The target was dephospho-CoA kinase.

Target sequence: MIIIGITGTLGAGKGTIVNLLKEKGFLHYSARDFIVETIEKEGLEVNRDSMTLIGNRLREEHSPSYIIESLYHRAKESGKNSIIESVRNPKEVEFLRQKEDFLLIAVDADIKIRYQRILQRKSSTDNVSFETFKQNEEREMQSNDVNAQNLKACIEKADIVVDNSGTIEDLKQKIEEIWKIIIKK

Starting nanobody, numbered sequentially along the chain: QVQLQESGGGLVQAGGSLRLSCAASERTSKFSLMGWFRQGPGKEREFAAAIARRGGRTYYADSVKGRFTISRDNDKNTVYLQMNSLKPDDTAVYYCAASLVAYVRRNYRDLPMSYWGQGTQVTVSS

A model of the two together, with the target as the first chain:
Amino acid sequence: MIIIGITGTLGAGKGTIVNLLKEKGFLHYSARDFIVETIEKEGLEVNRDSMTLIGNRLREEHSPSYIIESLYHRAKESGKNSIIESVRNPKEVEFLRQKEDFLLIAVDADIKIRYQRILQRKSSTDNVSFETFKQNEEREMQSNDVNAQNLKACIEKADIVVDNSGTIEDLKQKIEEIWKIIIKK
Amino acid sequence: QVQLQESGGGLVQAGGSLRLSCAASERTSKFSLMGWFRQGPGKEREFAAAIARRGGRTYYADSVKGRFTISRDNDKNTVYLQMNSLKPDDTAVYYCAASLVAYVRRNYRDLPMSYWGQGTQVTVSS
């Protein structure tokens, strides 16, 4: 049994990798779904405000890694290969690295490719130009933004880095390599 | 259909130098990690050097540190191994190898590689 954490840059295609691993029989445990469960148990409506409120409360009342710890324990109890998505905080990595059965995969892609993928999601009400997207990301990398620094630190701790700048077939080959060499043994 | 082709092997006197080349049939930017392994007479294949695509970080076996330098030319789809101060113990078949993903926290002895060249013989005489 192996538990895979997924992290990576915005627009890199983490969801596609999750889907490919699910085709290999992996169970999927998401931080978003965990927060949604808590919101619904409390009889609240699921929206941006309740996601933020409940997510923050869970972390404040327990620990910065509480949600990820809870997902790990569910995955461990299942006894099946599992995905924890998304790992975003070095404290979450510190917890998970104590486990013999954990592997962290970071997903990345060329910035221009990531920009095009973000535009194609059609959920945005305002489109951002490529130059603005690039400047915003560069500014975040130079800033003391805690969330950007936490994600960067998390990515730097990865065991495997997957570049998803190519086609879906390229990505499938990369996942097959990981499967055959690391997981299937 | 990835193919890796080594060249530059041969016979050299101890203390001499050789430069190995590995030409890839596909763009080297497709491979997150490329490197060199070697197999001496009667020995198991062992890691020598590797270079990562992202950041250009290099890795060396202790037995070759300071004498071997790995480099990469993406425009030529080629990886090089510059071998200086050669010793008879460096006599081996040298294999070029590559992987599609970067295995960044693995022991270099256990670096998994999916693509291998046919090898080129290096013989270092006394």

All structures and binding effects described here were predicted by computation, and none was measured.

## Variant 1

With S99G/V104R, both in CDR3, the modelled interface improved. V104 had made a backbone hydrogen bond to target D159 and rested against D159 and V161. Arginine kept these contacts and added hydrogen bonding to the backbone of target I155 and E156, where a helix plausibly offers carbonyls to a long, positive side chain. Position 99 only grazed target E177 either way. Neither mutation was tested alone, and the pair became the incumbent.

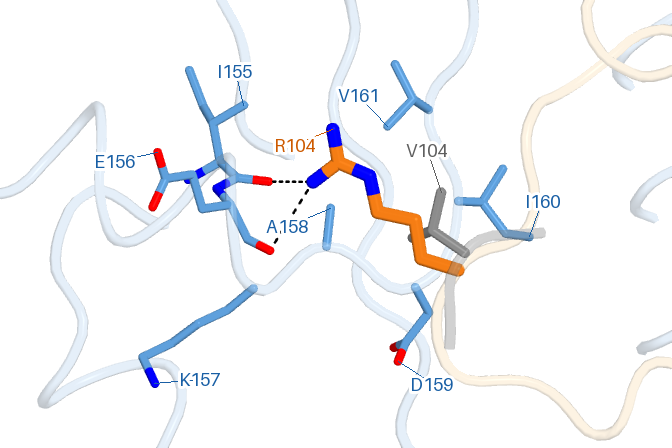
V104R, with the old side chain in gray, the new one in orange and target residues I155 to V161 in blue. Each close-up shows one of several predicted models, with close polar atoms joined by dashes; some don't hold up in repeat predictions, and the text doesn't count them.

## Variant 2

The modelled interface deteriorated with N107E/P112L in CDR3. Position 107 had no stable contact before or after. Proline had lain against target E177, K180 and I181, but leucine retained only I181. Binder L100 and V101 also lost their backbone hydrogen bonds to E177, suggesting a shifted loop. The incumbent stayed.

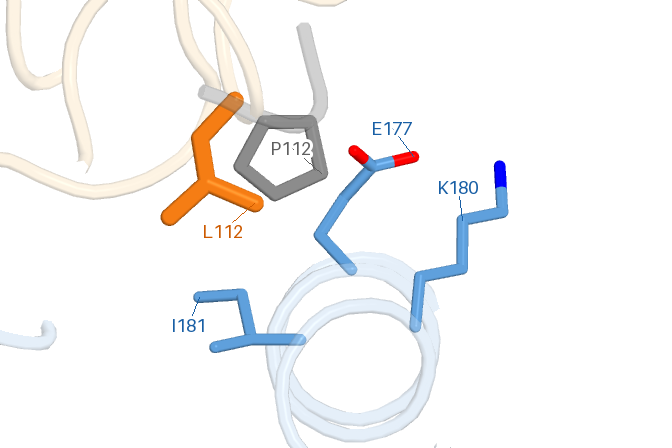
P112L beside target E177, K180 and I181.

## Variant 3

R106K/Y115H made the modelled interface deteriorate and was dropped. R106, in CDR3, had brushed target L103, D159 and I181, whereas lysine sat near target K185, a potentially repulsive pairing. Histidine gave up the faint contact of Y115 with target Q173. Again, binder L100 and V101 lost their backbone bonds to E177.

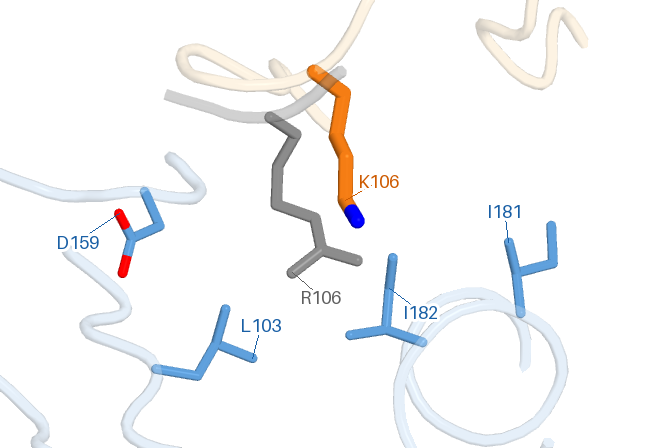
R106K with target L103, D159, I181 and I182.

## Variant 4

R54Y/L100W brought a sharp deterioration of the modelled interface and was discarded. R54, in CDR2, had formed salt bridges with target D110 and D163, which neutral tyrosine cannot do. L100 had fitted against the target helix at Q173, K174 and E177, where tryptophan may be too bulky. The variant could not be placed reliably, so both explanations are tentative.

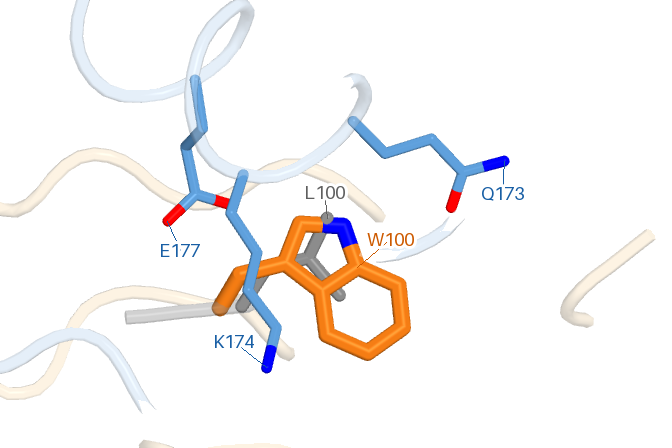
L100W, laid onto the incumbent's pose, with target Q173, K174 and E177.

## Variant 5

Under G99S/R104V/N107G/D110E, all in CDR3, the modelled interface deteriorated. Valine kept the backbone bond to target D159 but could not reach I155 and E156. Binder positions 107 and 110 had little or no contact. The result supported a role for R104 without isolating it, and the incumbent was retained.

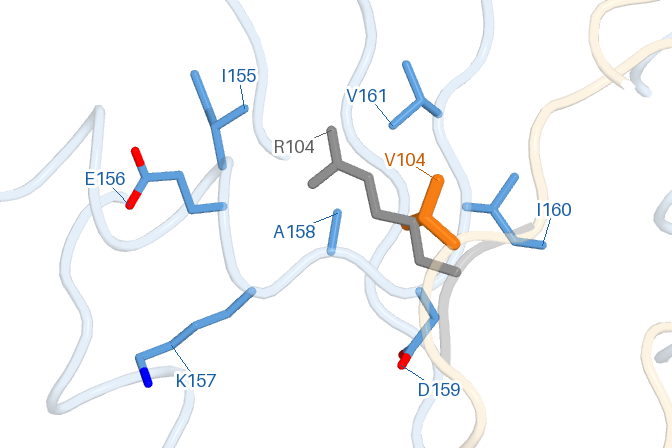
R104V along target residues I155 to V161.

## Variant 6

For Y103R/P112G in CDR3, the modelled interface deteriorated greatly. Y103 had covered target I160 and I181 while hydrogen bonding to E177, and P112 had touched the same helix. Arginine probably suited those isoleucines poorly, and glycine may have loosened the loop. No dependable pose emerged to check this, and neither mutation was kept.

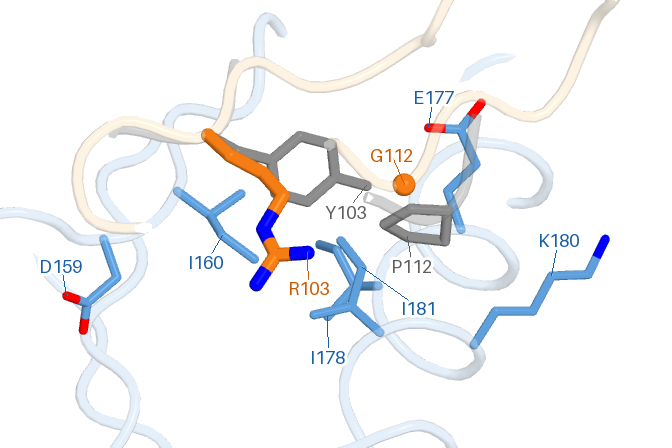
Y103R/P112G near target I160, E177, K180 and I181.

## Variant 7

L100N/V101E caused a large deterioration in the modelled interface and was set aside. Both CDR3 residues had lain on the target helix, with V101 tucked among I160, K174 and I178. Its placement was uncertain, but the variant would have removed nonpolar packing and brought a negative charge close to the isoleucines and target E177.

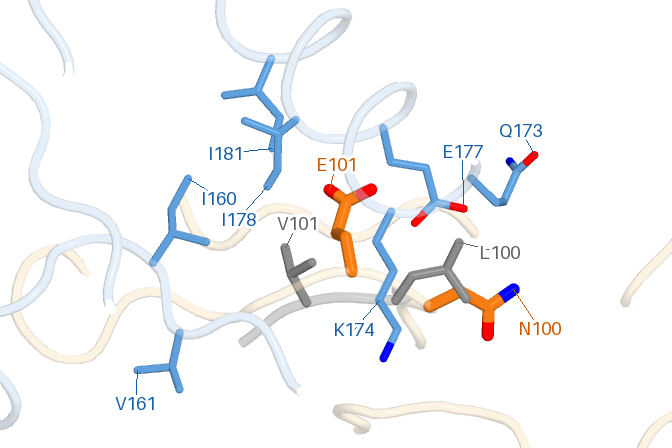
L100N/V101E with target I160, Q173, K174, E177 and I178.

## Variant 8

The modelled interface deteriorated markedly with G99S/Y103N. Serine gained a hydrogen bond to target E177, but asparagine lost the one tyrosine had made and merely skimmed target D159, I160 and I181. The short amide seemed unable to fill the space left by the ring. The incumbent stood.

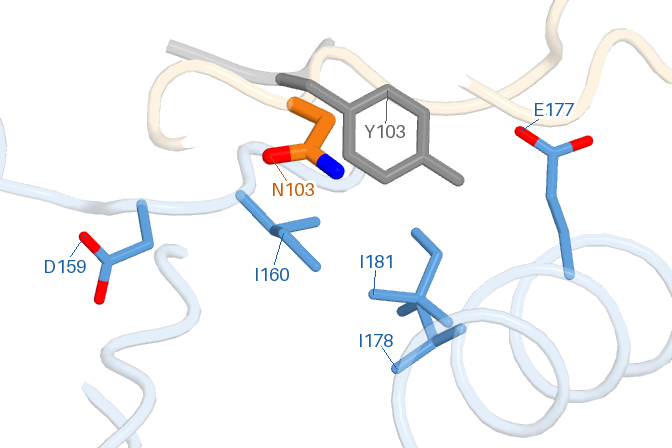
Y103N facing target D159, I160, E177 and I181.

## Variant 9

With L100K/R106S, the modelled interface deteriorated heavily, so the incumbent remained. Lysine still lay along the target helix and even formed a salt bridge with E177. However, the backbone bonds from binder positions 100 and 101 to E177 disappeared, as did the packing of Y103 on E177 and I181. Serine dropped the faint contacts of R106. A new salt bridge apparently did not compensate for a poorer fit.

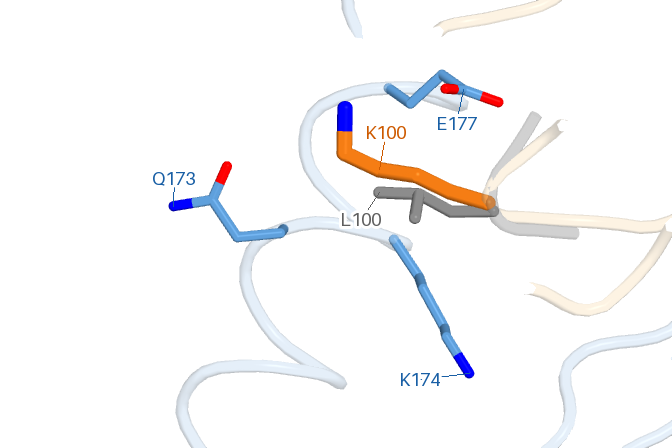
L100K against target Q173, K174 and E177.

## Variant 10

Y103Q/D110N led the modelled interface to deteriorate and was not adopted. Glutamine still packed against target I181 but lost I160 and the hydrogen bond to E177. Binder position 110 only brushed target K184 in either form, making the missing tyrosine the likelier cause.

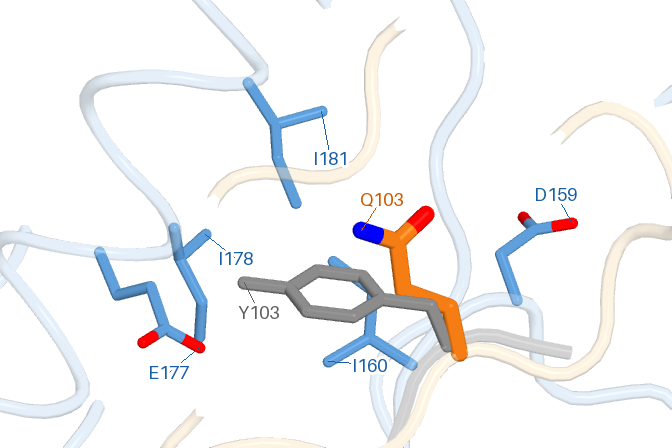
Y103Q with target I160, E177, I178 and I181.

## Variant 11

A steep deterioration of the modelled interface followed S32P/A102V/Y103F/S114F. In CDR3, Y103 and S114 had hydrogen bonded to target E177, which phenylalanine side chains cannot do, and A102 had paired its backbone with target V161. S32, in CDR1, had no lasting contact, though proline could have distorted that loop. Without a trustworthy pose, the cause remained open, and the incumbent held.

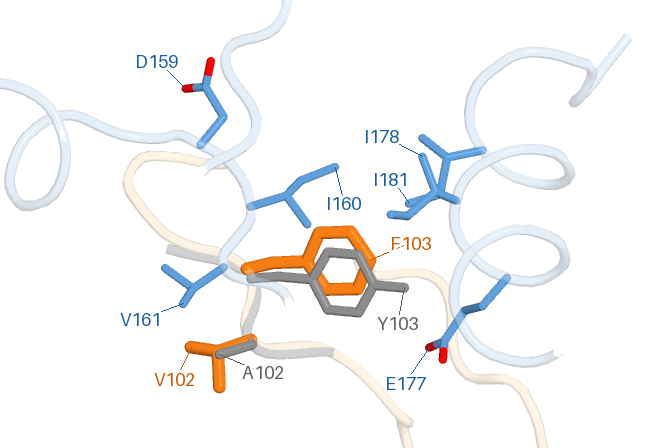
A102V/Y103F near target I160, V161, E177 and I181.

## Variant 12

With S32G/G99S, the modelled interface improved greatly. Position 32 made no stable contact, and position 99 still only grazed target E177, so their own contacts did not explain the result. Elsewhere, binder R53 gained a salt bridge to target D110 and R54 settled against V161 and D163, while P112 lost some packing. Glycine may have let the loops rearrange. This variant became the incumbent, keeping R104 and restoring S99.

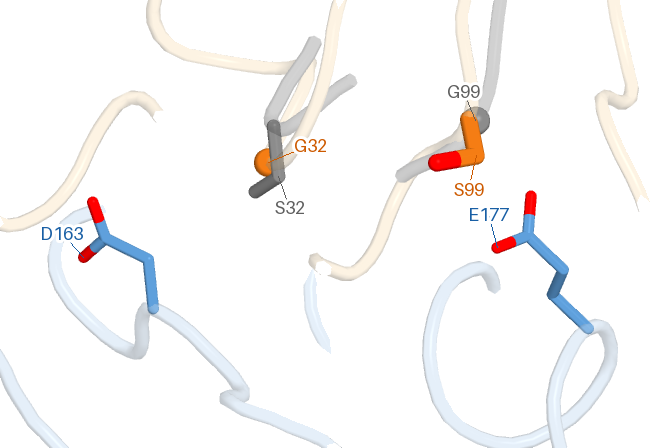
S32G/G99S with target D163 and E177.

## Variant 13

R54F/S99G/L100S/P112L made the modelled interface deteriorate severely and was abandoned. R54 had formed salt bridges with target D108, D110 and D163 and hydrogen bonded to the A109 backbone, roles closed to phenylalanine. Serine offered less surface than L100 for covering the target helix, while positions 99 and 112 had contributed little contact. These were only plausible causes, since the pose was unreliable.

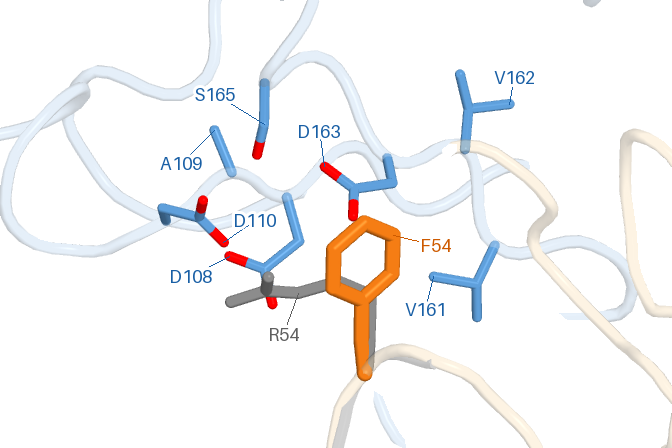
R54F, laid onto the incumbent's pose, among target D108, A109, D110 and D163.

## Variant 14

The modelled interface was essentially unchanged by R53W/P112L, and the incumbent stayed. In CDR2, tryptophan exchanged the salt bridges of R53 with target D110 and D163 for a hydrogen bond to D163. Leucine touched target I181 as proline had, and binder Y108 gained packing on target L103 and I181. The charge at 53 appeared dispensable, although gains may have masked a loss.

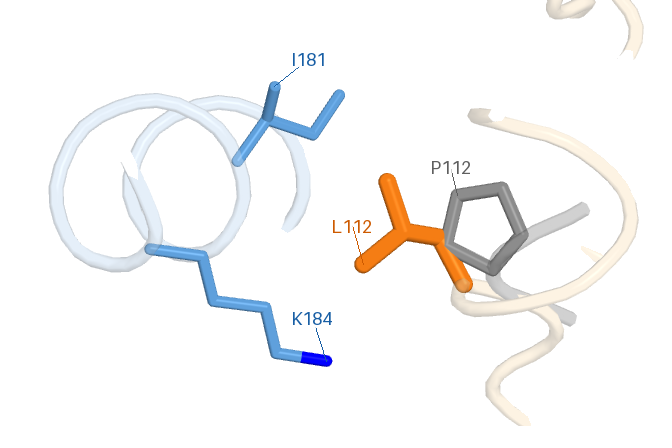
P112L beside target I181 and K184.

## Variant 15

V101F/S114T produced a large deterioration in the modelled interface and was not kept. V101 had nestled among target I160, V162, K174 and I178, a space probably too tight for phenylalanine. Threonine preserved the hydroxyl with which S114 had bonded to target E177, so crowding at 101 seemed likelier, though no credible pose confirmed it.

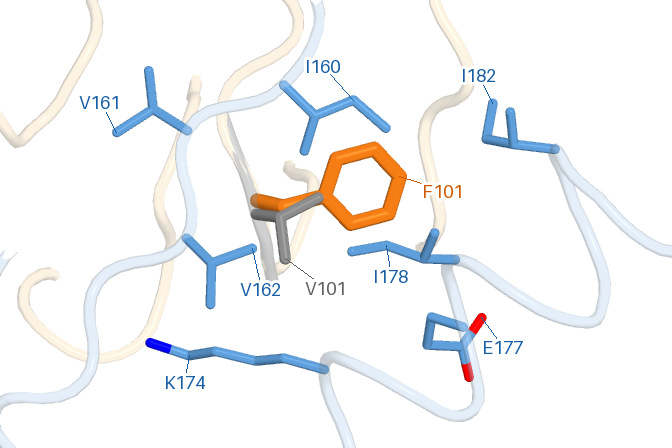
V101F among target I160, V162, K174 and I178.

## Variant 16

On introducing Y103N/R104E, the modelled interface deteriorated sharply. Asparagine again lost the tyrosine's packing and hydrogen bond. Glutamate kept only the backbone bond to target D159, and its charge was presumably unwelcome near D159 and E156. Binder R54 also lost salt bridges to target D110 and D163. The incumbent was unaffected.

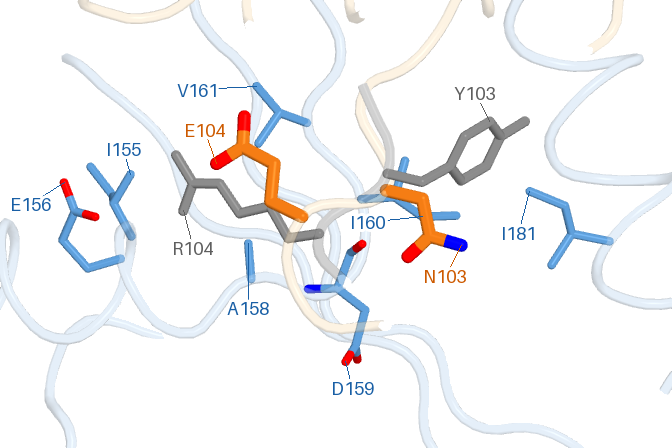
Y103N/R104E with target I155, E156, D159, I160 and I181.

## Variant 17

K30R/R57H/A102F/R104K saw the modelled interface deteriorate, leaving the incumbent in place. In CDR1, R30 gained a hydrogen bond to target Q173, and in CDR3, F102 added packing on target V161. K104 formed a salt bridge with target E156 but lost the bond to I155, while H57 in CDR2 surrendered the salt bridge R57 had made with E156. The losses seemingly outweighed the gains, though no single cause could be assigned.

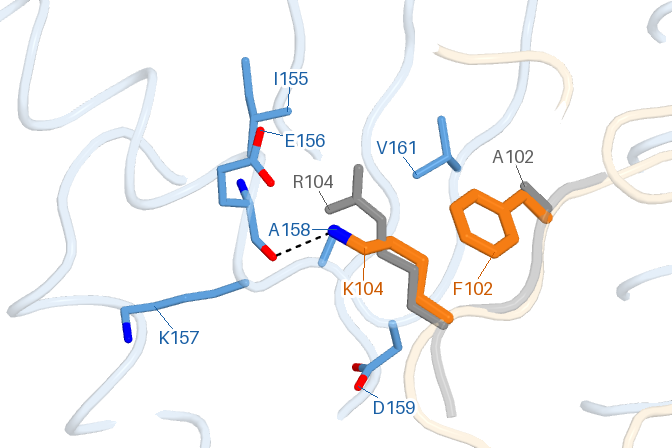
A102F/R104K beside target I155, E156, D159 and V161.

## Variant 18

With G55D/N107E/Y108I/P112L, the modelled interface improved, and the variant became the incumbent. Binder positions 55 (CDR2), 107 and 108 (CDR3) had no stable contacts before or after, and L112 touched the target helix more lightly than proline had. Binder S29 gained a backbone hydrogen bond to target K174, and Y103 shifted from target I181 to I182. Any benefit was probably indirect. N107E/P112L had accompanied a deterioration in variant 2, so context appeared to matter.

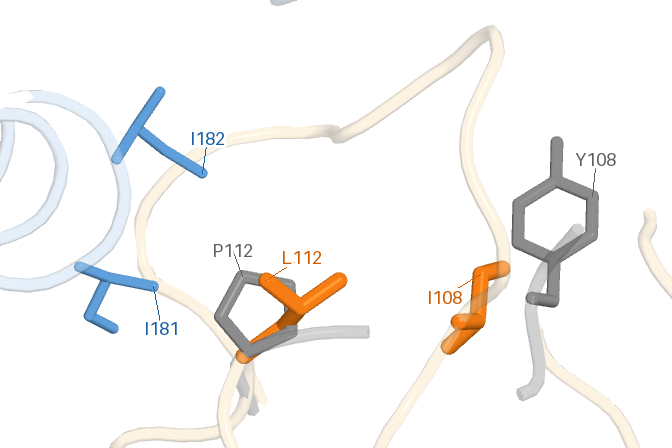
Y108I/P112L near target I181 and I182.

## The resulting design

Variant 18 was the best overall, carrying S32G/G55D/V104R/N107E/Y108I/P112L relative to the start. Its modelled interface was greatly improved and confidently predicted.

Final sequence: QVQLQESGGGLVQAGGSLRLSCAASERTSKFGLMGWFRQGPGKEREFAAAIARRDGRTYYADSVKGRFTISRDNDKNTVYLQMNSLKPDDTAVYYCAASLVAYRRREIRDLLMSYWGQGTQVTVSS

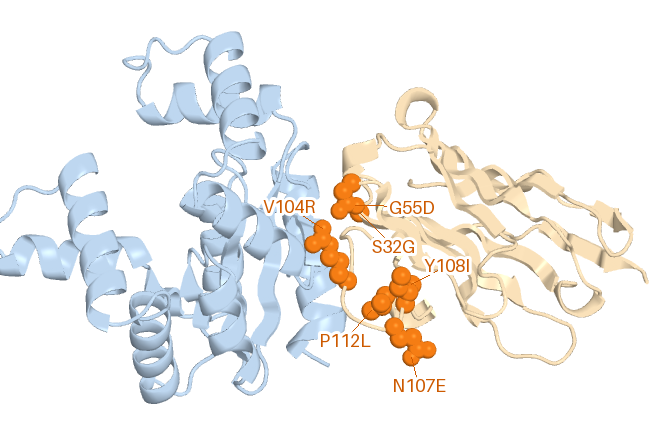
The final complex, with the target in pale blue, the binder in pale orange and side chains that differ from the start as orange spheres.

The predictions favored a CDR3 fitted between the target's D159 to V162 segment and its Q173 to I182 helix. That meant leucine at binder position 100, a small hydrophobic valine at 101, and tyrosine at 103 to cover isoleucines while hydrogen bonding to target E177, as binder S114 also did. The backbones of binder residues 102 and 104 paired with target V161 and D159.

Around this core, the predictions favored arginine at binder position 54 for target D108, D110 and D163, at 57 for target E156, and at 104 for the backbone of target I155 and E156. Binder positions 53 and 112 looked more tolerant, and mutations with little direct contact featured in the later gains.

Because mutations always came in groups, the cautions are inferences. The predictions disfavored bulky or polar replacements at binder positions 100 and 101, loss of the tyrosine at 103, aromatic rings at 54, a negative charge at 104, and changes that broke the CDR3 backbone bonds to target E177.